# A minibinder against a bacterial hydrogenase maturation protease

A methionine at the end of a helix, with leucines nearby and charged side chains around them, marks the site studied here on a bacterial hydrogenase maturation protease. The binder is a helical protein of 79 residues. All structures are computed, and every verdict on binding is a prediction drawn from them, not a measurement.

Target sequence: MDFTAAHTAPYAHPAPEARAKRVVVLALGNDILCDDGVGLFAARALRERYGDRAEIIETGEAGLALLELLEGYDAALILDATVTGKHPVGTVLEFAPEDFAVVRAPSPHYAGLPEVLDLARRMHLDFPRQIVILALEVEDPFTVREGLTPATAAAFPRFVAEAERRLQELLTSAKEA

Starting binder: MSERLKKLYPIVASLMEILIEYYEEKDPEIAEFLKVYLERLKSAYENGNEEALKRIMKFMIKILEKNKDEMIEALEELQ

A model of the two together, with the target as the first chain:
């Protein structure tokens, strides 16, 4: 049996921001493409401890499918692999949606994300106001092979730790309007 | 494919077509976006992909719900 404080009739009800914050962890990638699975593996590691506090979704989709997966949440932590060529393998990179304007997108998964979010707002849809993208610079996201390269695997525990830290921050922060 | 999905598909597709027509003049970028989603819906239906069809249809129904005033305006412009 469950009930919420919103059903407590004798007292003044709190403002609408008292509604439970909905947080999604959205892991992008393909776990049969070597290091491209690293975000999926990190999400699976988080699911054991956080699966009852955040929705944890794995997807191989890109582009428009992200809208379907993000709609209705207050905050999102996106986990991905990247090969920018600008950082050592194992570097944890953090991005915001505006880093993925079409001309600057460091990953095809997010190309056009600011533009798509703008379209969603103009259509009156509810999308997260807090979006954190964590990407691990990986060695090989292209080879058809299950499992991580040794170099990427060496960085995996730190990637999970960073993902957990940001997830905890999103879970404990107030909703942004 | 379930009978409910078969009944809902043409309804959702037709309503989306009306919303697309509304946005063709008001905001062509939105119209183009909705056309892509309509094609994704049609493809899921034609391929018998029930999982994708349900997911896409739920999202399109949300779009329609959030744009009900625009749909009403579109109907008034037809008169």
């Amino acid at each position: 049996m469950d009930f919420t404080a919103a059903h407590t009739a004798p007292y003044a009800h709190p403002a609408p921001e008292a509604r439970a914050k909905r947080v999604v962890v959205l892991a992008l990638g393909n776990d049969i493409l070597c290091d491209d699975g690293v975000g999926l593996f990190a999400a699976r590691a988080l699911r054991e401890r956080y699966g009852d506090r955040a929705e944890i979704i794995e997807t191989g989709e890109a582009g428009l499918a992200l809208l379907e997966l993000l709609e209705g949440y207050d905050a999102a932590l996106i986990l991905d692999a990247t090969v920018t060529g600008k950082h050592p393998v194992g570097t944890v990179l953090e991005f915001a949606p505006e880093d993925f304007a079409v001309v600057r997108a460091p990953s095809p998964h997010y190309a056009g994300l600011p533009e798509v979010l703008d379209l969603a707002r103009r259509m009156h849809l509810d999308f997260p106001r807090q979006i954190v993208i964590l990407a691990l610079e990986v060695e090989d996201p292209f080879t058809v092979r299950e499992g991580l390269t040794p170099a990427t695997a060496a960085a995996f525990p730190r990637f999970v730790a960073e993902a957990e830290r940001r997830l905890q921050e999103l879970l404990t922060s107030a909703k942004e309007a | 494919m379930s009978e409910r999905l078969k009944k809902l598909y043409p309804i959702v597709a037709s309503l989306m077509e009306i919303l697309i027509e509304y946005y063709e003049e008001k905001d062509p970028e939105i119209a183009e976006f909705l056309k892509v989603y309509l094609e994704r819906l049609k493809s899921a239906y034609e391929n018998g992909n029930e999982e994708a069809l349900k997911r896409i249809m739920k999202f399109m129904i949300k779009i329609l719900e959030k744009n009900k005033d625009e749909m009403i305006e579109a109907l008034e412009e037809l008169q």

The target's Leu64, Leu67, Leu119, Met123 and Leu125 form a hydrophobic patch, bordered by Glu61, Glu68, Glu71, Arg122, His124 and Asp126. The binder covers it with helices 2 and 3. Each round alters the baseline, meaning the best design so far, and is judged against it.

## The charged rim

Round 1 puts glutamate in place of the binder's Lys54. The resulting complex is predicted to hold together about as tightly as the baseline. Neither residue makes steady contact with the target from this position in helix 3, which probably explains why reversing the charge matters so little. The baseline stays as it is.

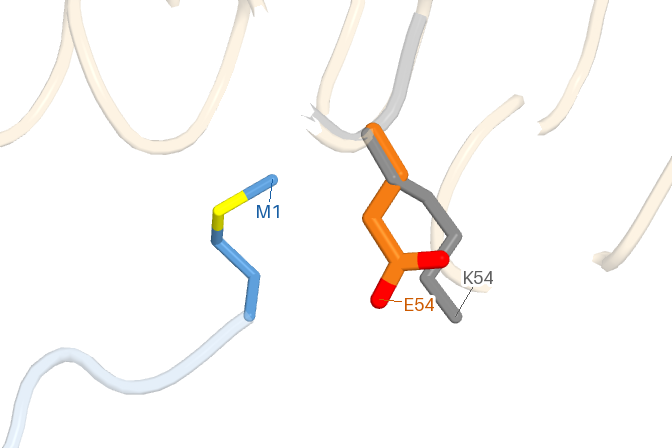
Glutamate in place of Lys54 near the target's Met1, with the old binder laid onto the new pose, the old side chain in gray, the new one in orange and the target in blue. Dashes in these pictures mark polar contacts in a single prediction; only those that persist from model to model count as bonds in the text.

Round 2 puts glutamine in place of the binder's Lys66, a substitution predicted to reduce affinity. Lysine lies against the target's His124 and Leu125 and forms a salt bridge with Asp126. Glutamine keeps the packing but has no charge to offer the aspartate. The missing salt bridge is the likely cost, and lysine stays.

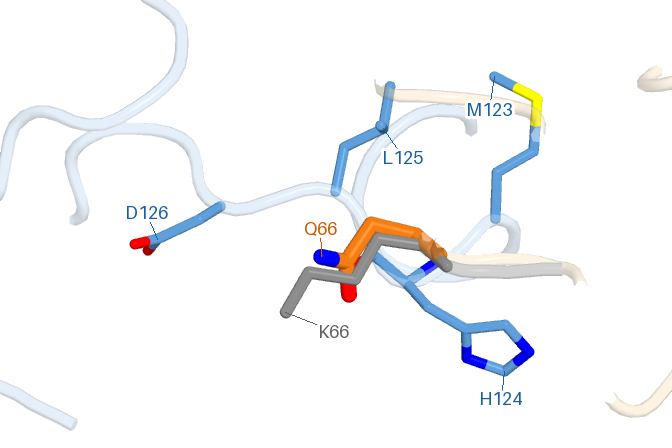
Glutamine in place of Lys66, beside the target's Met123, His124, Leu125 and Asp126.

Round 3 puts glutamate in place of the binder's Asp27 and valine in place of Arg55. Compared with the baseline, this binder shows a large loss of predicted affinity. Residue 27, in a loop, still pairs with the target's Arg122, but valine merely touches Glu68, where arginine forms a salt bridge. Elsewhere in the binder, Arg40 gains contact with the target's Ala65, while Phe33 stops packing against Leu119 and Tyr37 against Glu68. The lost charge pair is a plausible cause, though neither substitution is tested alone. Both are dropped.

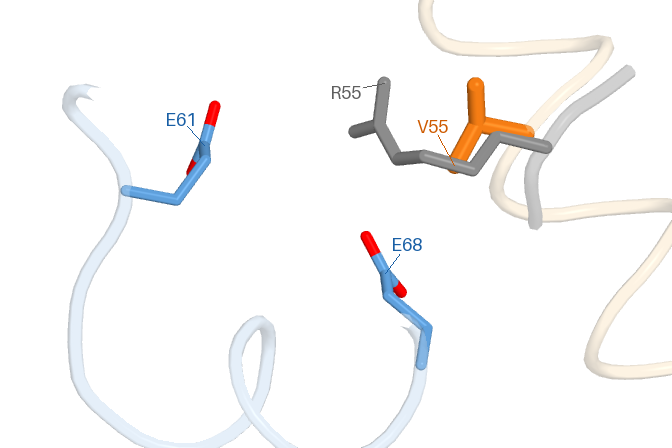
Valine in place of Arg55, with the target's Glu61 and Glu68.

Round 4 puts leucine in place of the binder's Glu29 and phenylalanine in place of Lys66, and the computed effect on binding is unfavorable. Leucine still rests on the target's Leu119 and phenylalanine lies along His124, Leu125 and Asp126, but the salt bridges to Arg122 and Asp126 are gone. The binder's Lys62 gains one with Glu71, while its Leu34 leaves Met123 and its Tyr37 leaves Leu64. The result agrees with round 2 in suggesting that position 66 needs its charge, although the two substitutions cannot be separated here. Neither is kept.

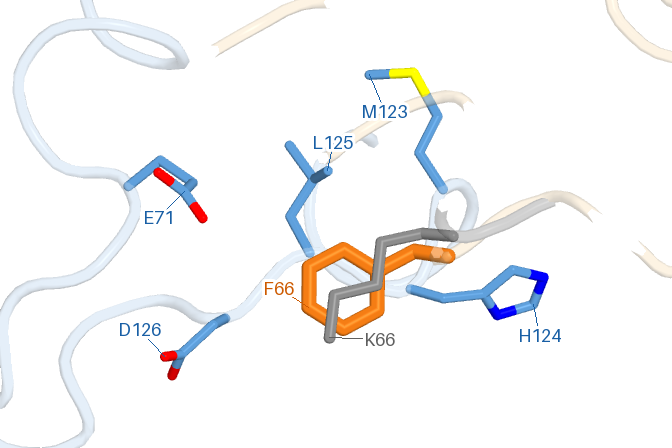
Phenylalanine in place of Lys66, with the target's Glu71, Met123, His124, Leu125 and Asp126.

## Helix 2 over Leu119 and Arg122

In round 5, aspartate in place of the binder's Glu29 leaves predicted binding essentially unchanged. Glutamate packs against the target's Leu119 and forms a salt bridge with Arg122, whereas the shorter aspartate hardly reaches either. That bridge seems dispensable, perhaps because the binder's Asp27 also pairs with the arginine. The baseline keeps Glu29.

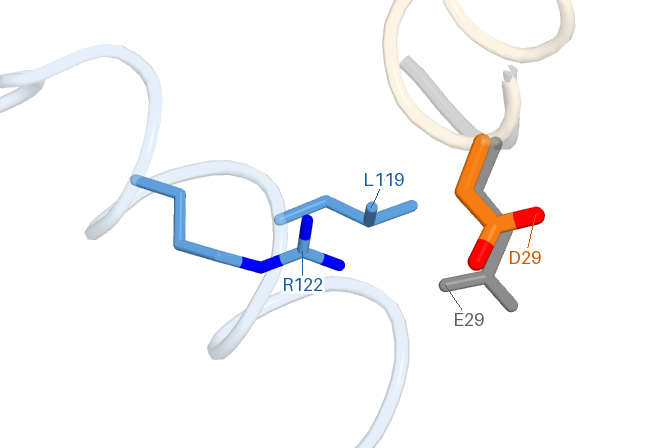
Aspartate in place of Glu29, facing the target's Leu119 and Arg122.

With methionine in place of the binder's Phe33 in round 6, modelled binding moves downward. Both side chains reach the target's Leu64, Leu67, Leu119 and Met123, but the binder's Tyr37, a helical turn away, loses its hydrogen bond and packing with Glu68. A flat, rigid ring may fill the patch and support the tyrosine better than a flexible chain can. Phenylalanine is retained.

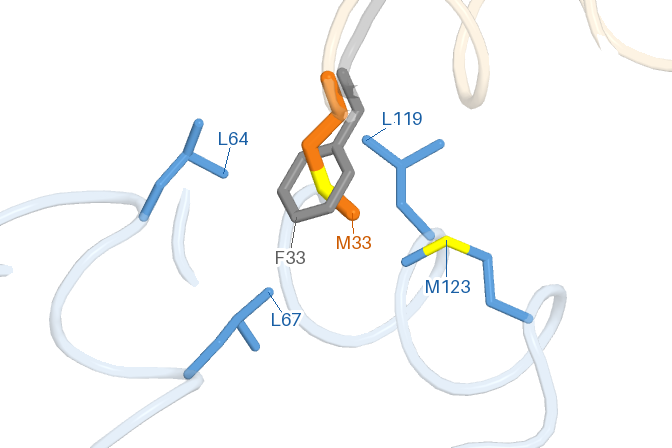
Methionine in place of Phe33, among the target's Leu64, Leu67, Leu119 and Met123.

Round 7 puts glutamine in place of the binder's Glu29, and the complex is expected to be about as tight as the baseline. A hydrogen bond to the target's Arg122 replaces the salt bridge, and the packing against Leu119 lapses. Together with round 5, this suggests that neither the full length nor the charge of glutamate is essential here. The baseline is unchanged.

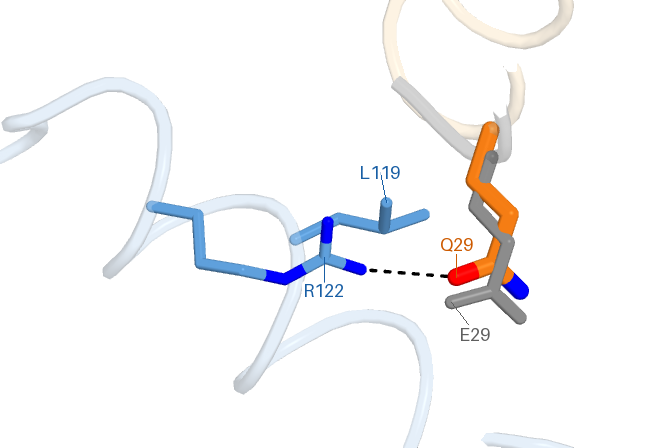
Glutamine in place of Glu29, next to the target's Leu119 and Arg122.

## Across the site from Glu68 to Leu125

Round 8 puts glutamate in place of the binder's Lys54 and histidine in place of Ile56, a pair predicted to enhance affinity. Isoleucine only grazes the target's Glu68, whereas histidine forms a hydrogen bond with it. The binder's Arg40 moves its salt bridge from Glu68 to Glu61, and its Tyr37 gives up a hydrogen bond to the backbone of Leu64.

Glu54 again makes no steady contact and was neutral alone, so histidine is the likely source of the gain. A polar donor should suit a carboxylate better than a hydrocarbon does. Both substitutions enter the baseline.

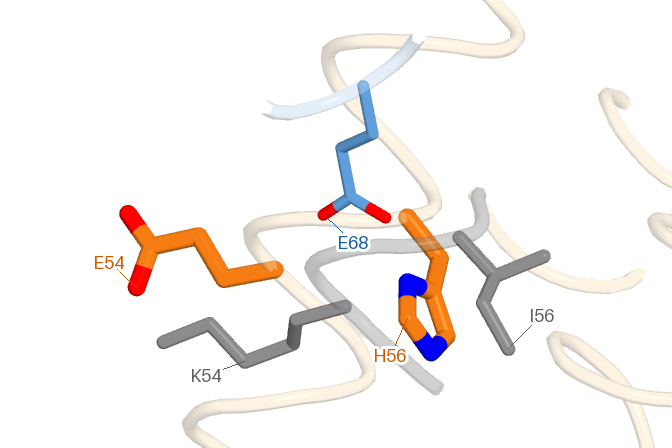
Histidine in place of Ile56 and glutamate in place of Lys54, with the target's Glu68.

Round 9 puts arginine in place of the binder's Lys62. Relative to the new baseline, the variant shows no clear change in predicted affinity. Lysine here only brushes the target's Glu71 and Leu125, while arginine packs against Glu71 and forms a salt bridge with it. Ion pairs exposed to water often add little, which may be the case here. Lys62 stays.

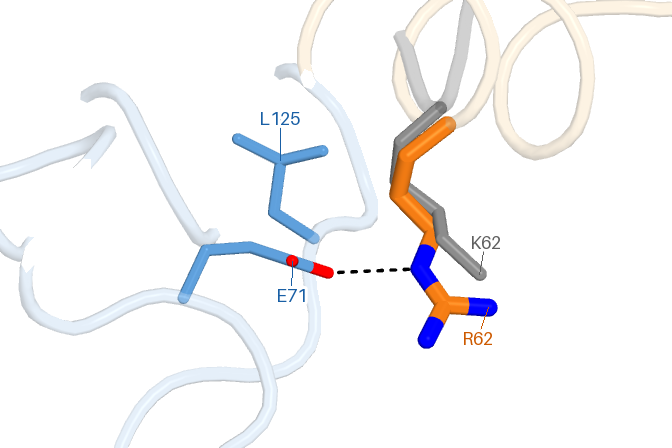
Arginine in place of Lys62, near the target's Glu71 and Leu125.

Round 10 puts glutamate in place of the binder's Phe33, and the prediction is strongly unfavorable. Glutamate still touches the target's Leu64 and Leu119 but loses Leu67 and Met123, and the binder's Tyr37 again loses its hydrogen bond to Glu68. Placing a charge among hydrophobic side chains probably adds a desolvation penalty to the loss of the ring. The substitution is discarded.

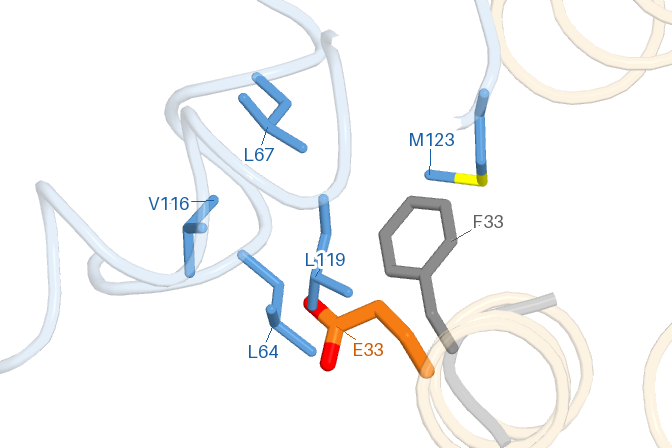
Glutamate in place of Phe33, surrounded by the target's Leu64, Leu67, Val116, Leu119 and Met123.

In round 11, valine in place of the binder's Ile63 strengthens predicted binding. Both residues pack against the target's Leu125, so the contacts do not explain the gain. Valine is smaller by one carbon and might let helix 3 settle more comfortably, but that is conjecture. Val63 joins Glu54 and His56 in the baseline.

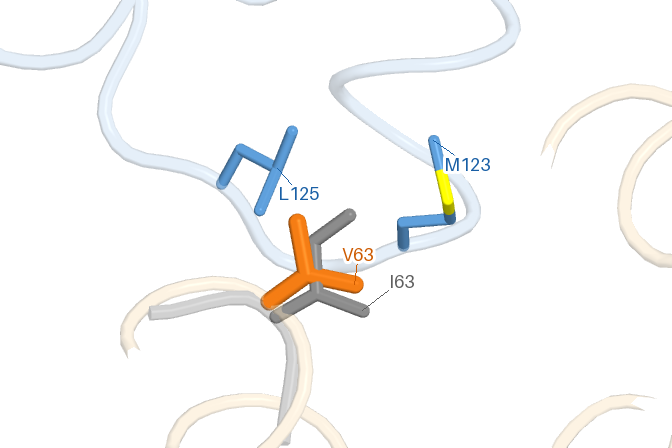
Valine in place of Ile63, beside the target's Met123 and Leu125.

With glycine in place of the binder's Lys58 in round 12, modelled binding moves neither up nor down to any clear degree. Neither residue has a steady partner on the target. Glycine tends to destabilize helices, but no such cost shows in this comparison. The baseline keeps lysine.

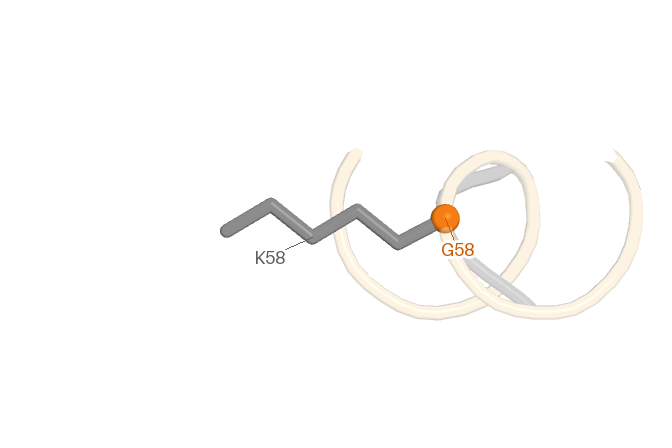
Glycine in place of Lys58, with no target residue close enough to be drawn.

## The aromatic face of helix 2

Round 13 puts glutamate in place of the binder's Asp27 and phenylalanine in place of Tyr37. The complex is predicted to be far weaker than the baseline. Residue 27 keeps its salt bridge to the target's Arg122. Phenylalanine packs against Leu64 and Glu68, but it lacks the hydroxyl with which tyrosine bonds to that glutamate.

New hydrophobic contacts from the binder's Phe33, Leu34 and Val36 do not compensate. The hydroxyl is a reasonable suspect, yet Glu27 also appears in the large loss of round 3 and cannot be cleared. Neither substitution is kept.

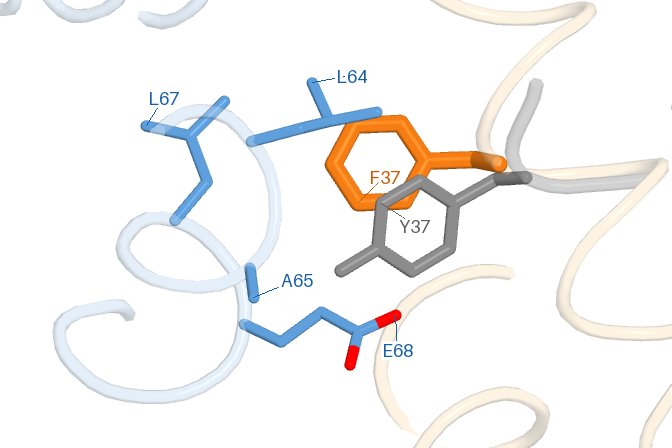
Phenylalanine in place of Tyr37, with the target's Leu64, Ala65, Leu67 and Glu68.

Round 14 puts proline in place of the binder's Tyr37 and lysine in place of Arg40, a pair computed to reduce affinity sharply. Proline touches the target's Leu64 but offers nothing to Glu68, and lysine scarcely reaches Glu61, where arginine forms a salt bridge. The binder's Phe33 and Leu34 gain packing against Leu119 and Met123, respectively. Proline may also distort helix 2, and the loss cannot be apportioned between the substitutions. Both are dropped.

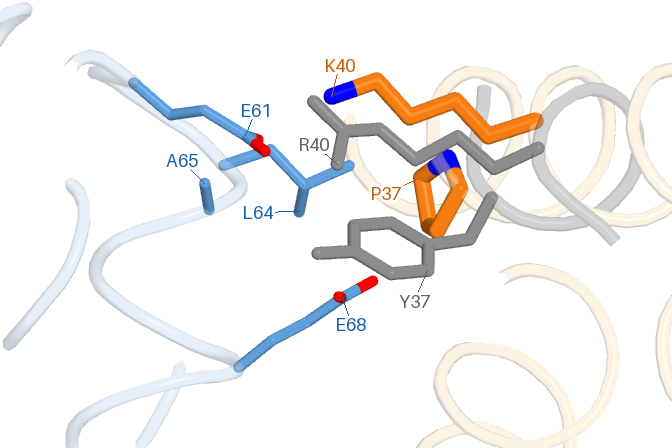
Proline in place of Tyr37 and lysine in place of Arg40, with the target's Glu61, Leu64, Ala65 and Glu68.

Round 15 puts glutamine in place of the binder's Glu29 and leucine in place of Phe33. Against the baseline, this binder shows a large drop in predicted affinity. Glutamine rests on the target's Leu119 and forms a hydrogen bond with Arg122. Leucine touches Leu64, Leu119 and Met123 but misses Leu67. The binder's Tyr37 leaves Glu68 for Leu67 and the backbone of Leu64, and its Leu34 picks up Met123.

Gln29 was neutral on an earlier baseline, so leucine is the likelier cause. As with methionine and glutamate, replacing the ring at position 33 goes with losing the tyrosine's bond to Glu68. The baseline stands.

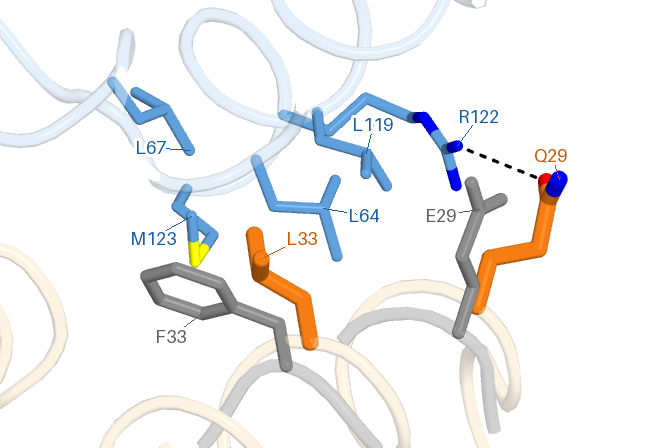
Leucine in place of Phe33 and glutamine in place of Glu29, with the target's Leu64, Leu67, Leu119, Arg122 and Met123.

## The whole interface

The best design overall is the one from round 11, carrying Glu54, His56 and Val63. It is predicted to bind far better than the starting design, with a confidently modelled interface.

Final binder: MSERLKKLYPIVASLMEILIEYYEEKDPEIAEFLKVYLERLKSAYENGNEEALERHMKFMIKVLEKNKDEMIEALEELQ

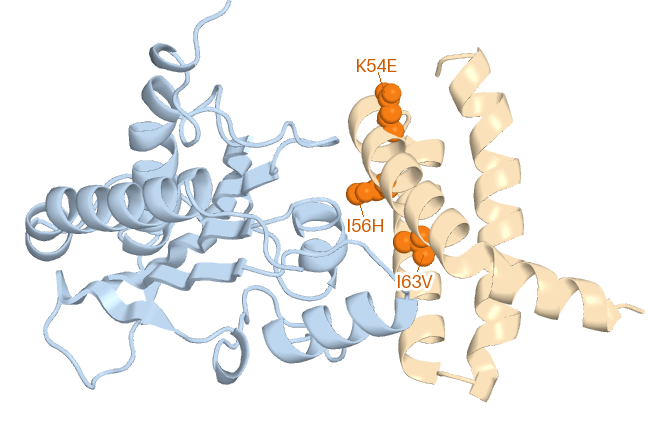
The final complex, with the target in pale blue, the binder in pale orange and the side chains that differ from the start as orange spheres.

Over the target's hydrophobic patch, the predictions favor phenylalanine at binder position 33, where methionine, leucine and glutamate all appear in poorer designs. Against Leu125, they prefer valine to isoleucine at position 63. The binder's Ile30 and Phe59 also cover the patch, and its Asn67 and Glu70 form hydrogen bonds with the backbone of Met123 and with His124, but these positions are untested.

At the rim, the predictions favor surrounding the target's Glu68 with hydrogen bond donors and positive charge, supplied by the binder's Tyr37, Arg55 and His56. They also favor Lys66 opposite Asp126. The binder's Arg40 pairs with Glu61 and its Asp27 with Arg122, though neither is varied alone. Binder positions 29, 54, 58 and 62 tolerate the substitutions tried singly.

The changes to avoid, by these predictions, are removing the ring at position 33 (especially for a charged residue), neutralizing position 66, and, less certainly, taking polar partners away from the target's Glu68.